# Side-chain swaps in a minibinder against a DUF1934 protein

The target was the DUF1934 domain-containing protein from Granulicatella.

Target sequence: MIRVHTKIIQAGETLQTELEAKIESIEWKVENEQLALSYQEKETQTKVDLLVSNGEIQLFRKGEVASQLLFQHQKKTKGRYQLAQGQEILFEIKTKNVEVSSDWKKISFEYQLSQLGENLGEFTVNMEILKENIVQ

Starting binder sequence: EILKALLEFMKRLPKPDPHNYILLALLVNIAKKNGEGYEEAKKIFEESRRRLKEEYRRKRRRRR

A model of the two together, with the target as the first chain:
Amino acid sequence: MIRVHTKIIQAGETLQTELEAKIESIEWKVENEQLALSYQEKETQTKVDLLVSNGEIQLFRKGEVASQLLFQHQKKTKGRYQLAQGQEILFEIKTKNVEVSSDWKKISFEYQLSQLGENLGEFTVNMEILKENIVQ
Amino acid sequence: EILKALLEFMKRLPKPDPHNYILLALLVNIAKKNGEGYEEAKKIFEESRRRLKEEYRRKRRRRR
Repeated sequence: MIRVHTKIIQAGETLQTELEAKIESIEWKVENEQLALSYQEKETQTKVDLLVSNGEIQLFRKGEVASQLLFQHQKKTKGRYQLAQGQEILFEIKTKNVEVSSDWKKISFEYQLSQLGENLGEFTVNMEILKENIVQ
Repeated sequence: EILKALLEFMKRLPKPDPHNYILLALLVNIAKKNGEGYEEAKKIFEESRRRLKEEYRRKRRRRR
């Protein structure tokens, strides 16, 4: 099981969302020192793949809209959404922090989203892996 | 155009989530910069925000 909590701050409003999903796969990649995991968001029928390392998270979503997001501790990266007709929407991600607990069961990151010079919101994501034994 | 494709997609979304919220924020920004569809995009965005608040409250009530 994975629990994902997202806090969104935009235009003076604070929003929170939370989901729980079954982990479909979880693997420690010795070659890259990365935790690879996948789960499905049942409510949206979206498959999510994560590659987690110290200071970096790669997030891939596949569903009606595909996304490829890269979060790097204290760095700016590009984000991409791809619509069903092949259209791409690009935006900028400024990641404030990426933190991973020593047992790799708690993953936290904060970022700011912007596009065309406009700040579109600030996001805080906390992920917790539940009822899984840590594999090395 | 990207704006039309986004507007049609966002009108069909029945369930809020953080990624759809990001898409709506992008949609509103694109519509604002292009000067077309801004009012419609803004309405969809505000409805999605309302649904996110309701969904979170509902999940909190189911937890003890």

All structures and outcomes here came from prediction, and no affinity was measured.

## I30Q and R49E

Binder Ile30, in helix 2, packed on target Ile89, and Arg49, in helix 3, on target Leu15. Under I30Q and R49E, the predicted interface became neither stronger nor weaker, and the starting design remained the running best. Gln30 shifted to target Gln115 while Glu49 stayed on Leu15, suggesting that both sites tolerated polar side chains.

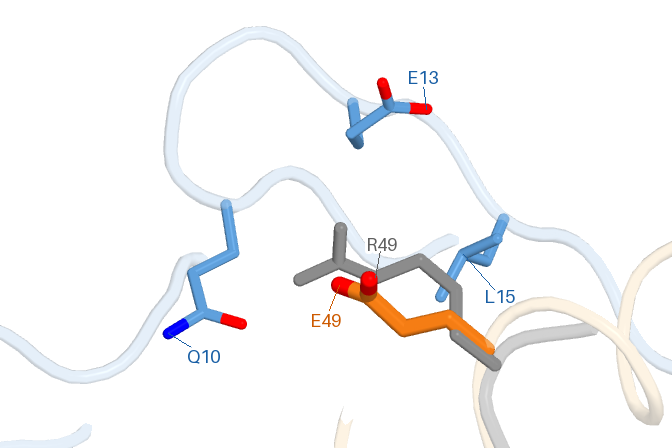
R49E beside target Gln10, Glu13 and Leu15, with the old side chain gray, the new one orange and target residues blue. Here and below, any dashes link polar atoms that lie close in one sampled model; the text follows the consensus of the predictions, so the two can differ.

## I22L and F45W

Binder Ile22, in helix 2, lay against target Tyr81, Leu113 and Phe123, while Phe45, in helix 3, touched target Gln10. Swapping in leucine and tryptophan left predicted binding essentially unmoved. Leu22 added target Phe91 and Trp45 stayed on Gln10, so these conservative swaps probably just preserved the existing fit.

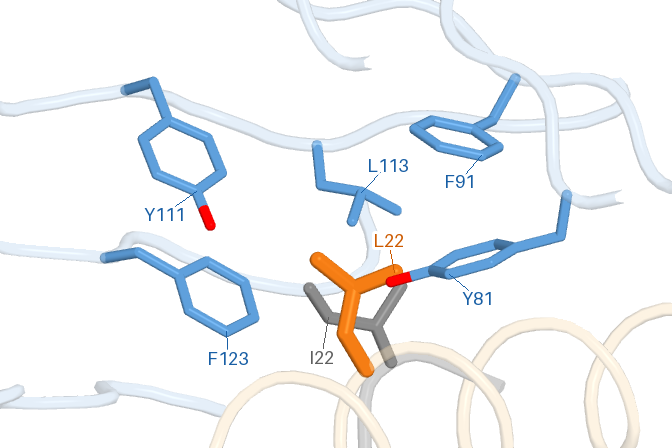
I22L among target Tyr81, Phe91, Tyr111, Leu113 and Phe123.

## F45L and L52M

Binder Phe45 still rested on target Gln10, and Leu52, also in helix 3, on target Thr17. The F45L/L52M mutant was expected to bind more strongly and became the running best. Leu45 only grazed Gln10, while Met52 packed on target Leu15. Flexible, nonpolar methionine may have suited that leucine, although neither swap was tested alone.

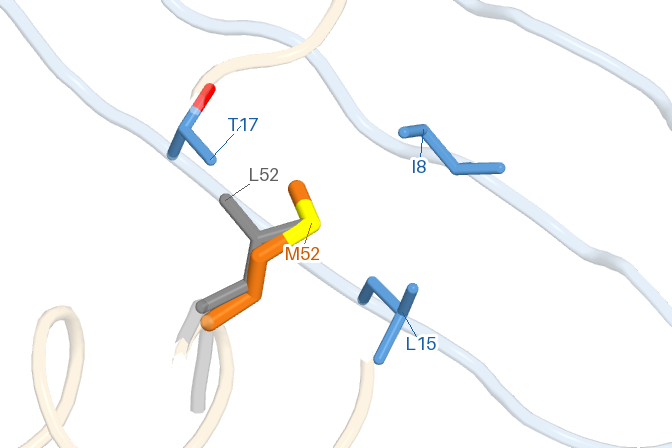
L52M near target Ile8, Leu15 and Thr17.

## P18R and K33R

In binder helix 2, Pro18 touched target Thr6 and Thr17, while Lys33 lay against target Leu116 and formed a salt bridge with Glu118. Compared with the running best, the double arginine mutant was predicted to bind more weakly. Arg18 hydrogen-bonded to Thr6 and reached target Phe123 and Val125, and Arg33 traded the salt bridge for a bond to the Leu116 backbone. Placing a bulky charge among nonpolar residues may have been costly.

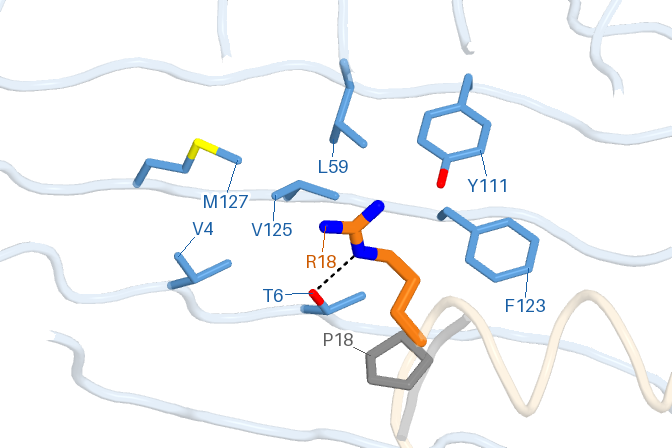
P18R with target residues including Thr6, Phe123 and Val125.

## H19L and Y21W

In helix 2, binder His19 packed on target Leu59 and Arg61, while Tyr21 covered target Ile8, Gln10 and Leu15 and hydrogen-bonded to Gln10. The predictions counted H19L with Y21W as a loss for binding. Both replacements kept their packing, and Trp21 reached target Phe123, but the Gln10 bond vanished. Added hydrophobicity apparently could not replace well-placed polar groups.

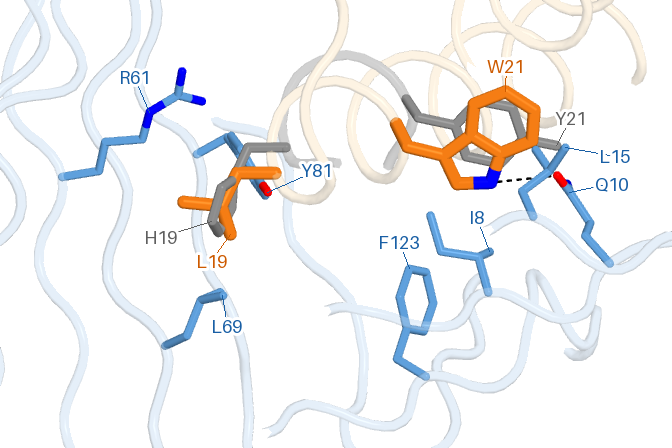
Y21W and H19L with target residues including Ile8, Gln10, Leu15, Arg61 and Tyr81.

## L6A and R49F

Binder Leu6, in helix 1, packed on target Leu83; Arg49 now hydrogen-bonded to target Gln10 and lay along Glu13 and Leu15. Under L6A and R49F, the modelled interface became far weaker. Ala6 scarcely reached Leu83, and Phe49 kept the packing without the hydrogen bond. Since glutamate had been tolerated at 49, the shortened residue 6 or an aromatic ring in polar surroundings seemed likelier causes than the loss of arginine itself.

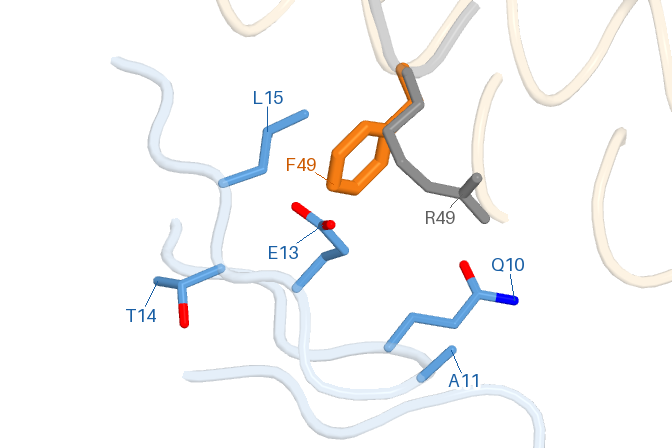
R49F beside target Gln10, Ala11, Glu13, Thr14 and Leu15.

## L45A and Y56W

In helix 3, binder Leu45 brushed target Gln10, and Tyr56 packed on and hydrogen-bonded to target Gln16. Alanine and tryptophan here pushed predicted binding downward. Ala45 lost contact, while Trp56 spread onto target His5 and Thr17 but made no hydrogen bond. The tyrosine hydroxyl may have mattered more than ring size.

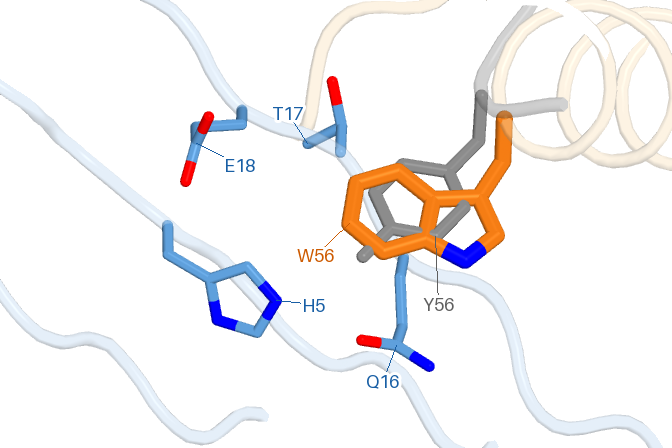
Y56W against target His5, Gln16, Thr17 and Glu18.

## R12L and L23Q

Binder Arg12, in helix 1, had no stable target contact in the running best, whereas Leu23, in helix 2, packed on target Val65 and Tyr81. The R12L/L23Q mutant was expected to show weaker binding. Leu12 made no contact, and Gln23 kept the same partners, plausibly burying a polar amide on a hydrophobic patch. The backbone of binder His19 also lost its hydrogen bond to Tyr81.

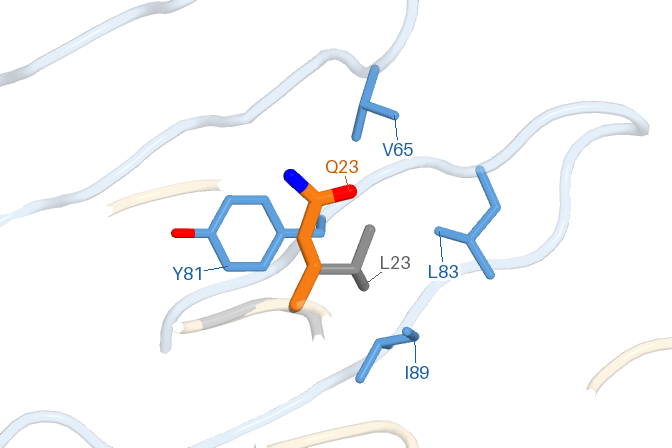
L23Q facing target Val65, Tyr81, Leu83 and Ile89.

## L6R and L26T

Binder Leu6 touched target Leu83, and Leu26, in helix 2, sat among target Ile89, Phe91, Gln115 and Leu120. Against the running best, L6R with L26T gave weaker predicted binding. Arg6 left Leu83, and Thr26 no longer reached Phe91. Both changes probably sacrificed useful hydrophobic packing.

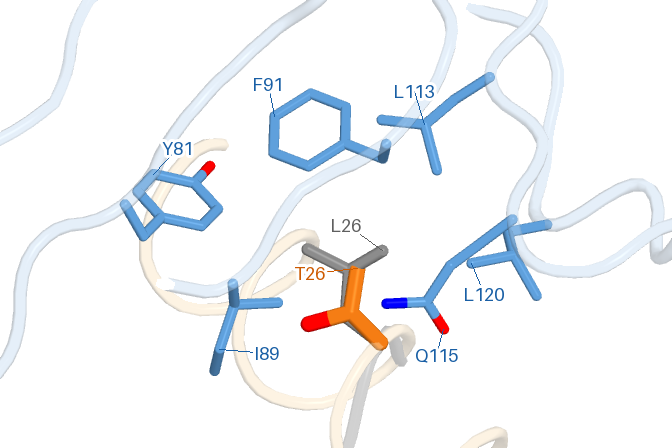
L26T among target Tyr81, Ile89, Phe91, Leu113, Gln115 and Leu120.

## D17Q and L45T

Binder Asp17, in the loop before helix 2, sat near the like-charged target Glu41, and Leu45 grazed target Gln10. D17Q with L45T was a large loss for predicted binding. Gln17 hydrogen-bonded to target Glu43, Thr45 lost contact, and binder His19 abandoned target Leu59 for bonds to Glu41 and Arg61. Aspartate, which had paired with Arg61 in the starting model, may have organized this region despite the nearby repulsion.

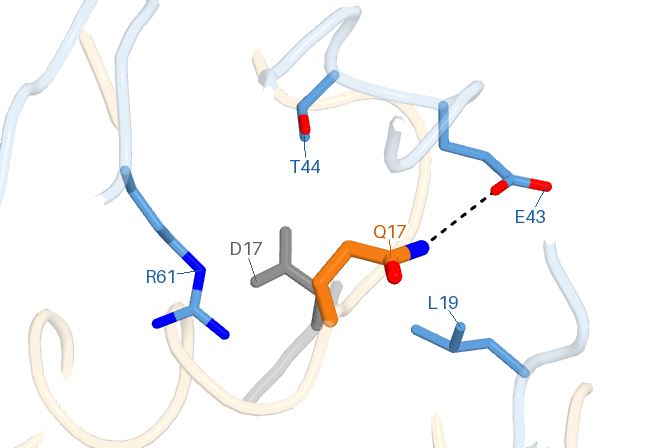
D17Q near target Leu19, Glu43, Thr44 and Arg61.

## K33H and R64Q

Binder Lys33 touched target Leu116 and paired with Glu118, while the terminal Arg64 had no lasting contact. Under K33H and R64Q, computed binding stayed about level. His33 kept the packing and Gln64 remained free. Binder Lys32 took over the salt bridge, which may have compensated.

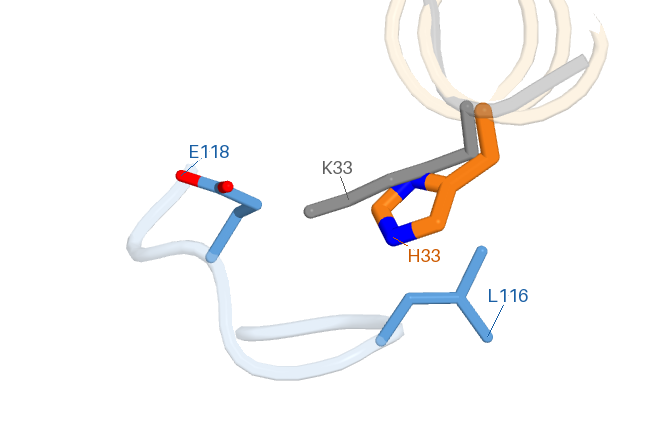
K33H beside target Leu116 and Glu118.

## R12Q and L23F

Binder Arg12 lacked a stable partner, and Leu23 rested on target Val65 and Tyr81. R12Q with L23F lowered predicted binding. Gln12 made no contact, while Phe23 added target Leu83 and Ile89, so the contacts did not explain the decline. The ring may have crowded the site, or Arg12 may have mattered, since both mutants altering Leu23 also removed it.

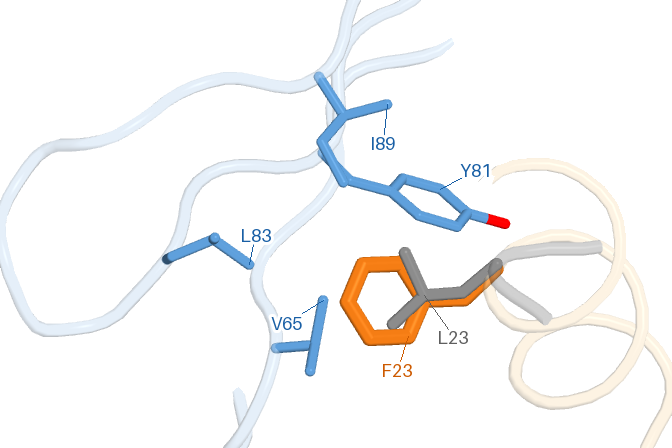
L23F facing target Val65, Tyr81, Leu83 and Ile89.

## A25S and I30E

In helix 2, binder Ala25 lightly touched target Gln10 and Leu120, and Ile30 skimmed target Ile89 and Gln115. The A25S/I30E mutant was expected to bind on par with the running best, which was retained. Ser25 hydrogen-bonded to Gln10 and Glu30 to Gln115. Such bonds probably did little more than replace bonds to water.

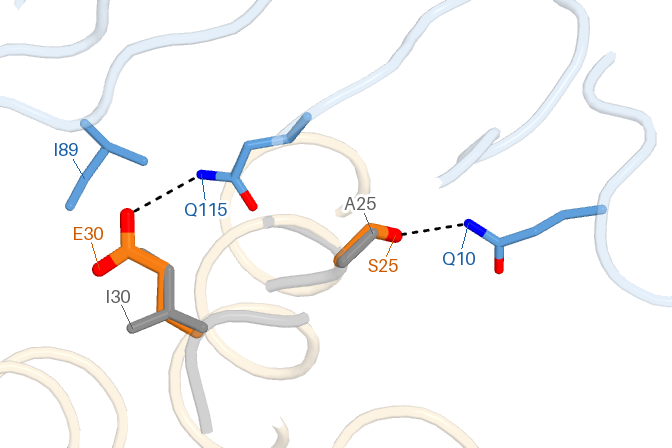
I30E and A25S with target Gln10, Ile89 and Gln115.

## P16G and P18A

Binder Pro16, in the loop, had no stable target contact, while Pro18 packed on target Thr6 and Thr17. The P16G/P18A mutant was predicted to bind more tightly and became the running best. Gly16 brushed Thr17, Ala18 stayed on Thr6, and binder Pro14 and Asp17 settled onto target Thr44, as Lys15 left target Glu43. Removing the rigid prolines may have let the loop seat better.

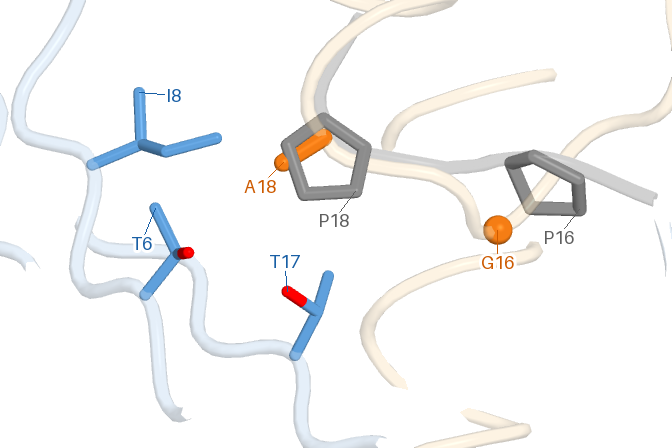
P18A and P16G near target Thr6, Ile8 and Thr17.

## A18G and Y21N

Binder Ala18 touched target Thr6, and Tyr21 covered target Ile8, Gln10 and Leu15. The predictions marked A18G with Y21N as a setback for binding. Gly18 lost Thr6, while Asn21 kept the Gln10 hydrogen bond but none of the ring's packing. Alongside the tryptophan mutant, this suggested that position 21 needed both features, though glycine may also have loosened the helix.

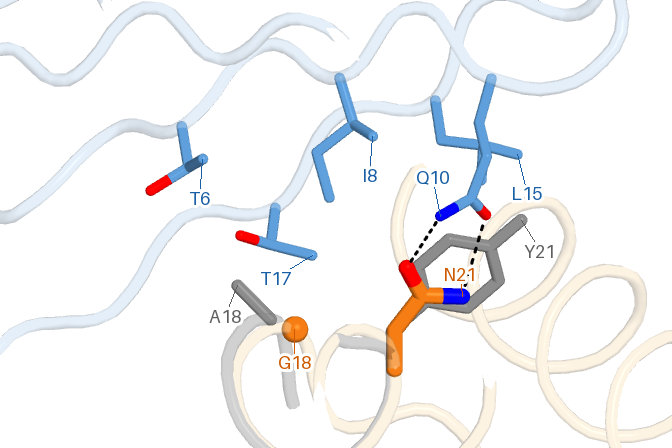
Y21N and A18G with target Thr6, Ile8, Gln10, Leu15 and Thr17.

## E1S and K15Y

Neither the binder's terminal Glu1 nor its loop residue Lys15 now held a steady target contact. Under E1S and K15Y, the predicted interface became stronger, and this mutant became the running best. Neither new residue engaged the target steadily, so any effect was presumably indirect. Binder Leu6 regained target Leu83, Pro14 met target Glu43, and His19 packed on target Tyr81.

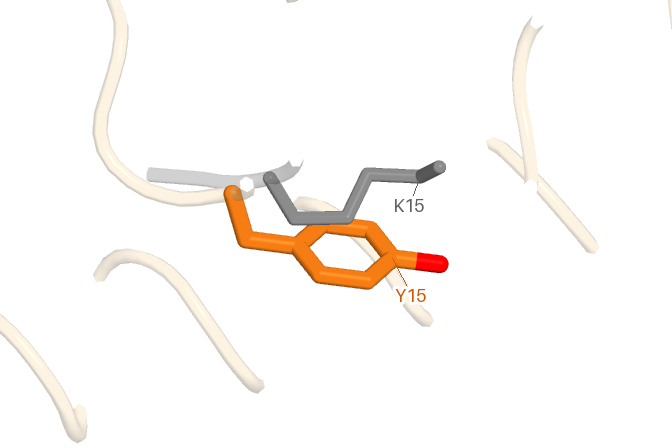
K15Y, with no target residue near enough to be drawn.

## What the target asked of a binder

The best design overall carried E1S, K15Y, P16G, P18A, F45L and L52M, and was predicted to bind far better than the start, with a confidently modelled interface.

Final binder sequence: SILKALLEFMKRLPYGDAHNYILLALLVNIAKKNGEGYEEAKKILEESRRRMKEEYRRKRRRRR

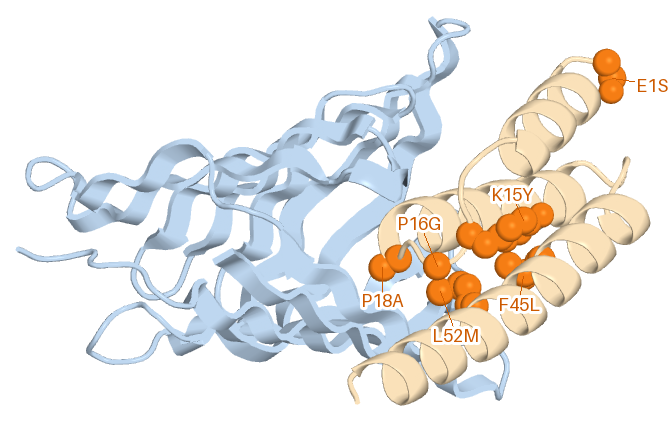
The final complex, with the target pale blue, the binder pale orange and side chains differing from the start as orange spheres.

Because swaps came in pairs, individual preferences remained inferences. The predictions favored an interface centered on binder helix 2, with medium aliphatic residues at 22, 23 and 26 covering the target's hydrophobic surface around Tyr81, Ile89 and Phe91, and binder Leu6 covering target Leu83. They favored retaining binder Asp17 and His19 near target Arg61, and tyrosines at 21 and 56 that both packed and hydrogen-bonded to target Gln10 and Gln16, respectively. Glycine at binder position 16, alanine at 18, leucine at 45 and methionine at 52 also fared well, while 25, 30 and 33 tolerated polar swaps.

The predictions argued against shrinking the binder's leucines or making them polar, placing arginine at 18, and adding bulky aromatics merely to gain contact.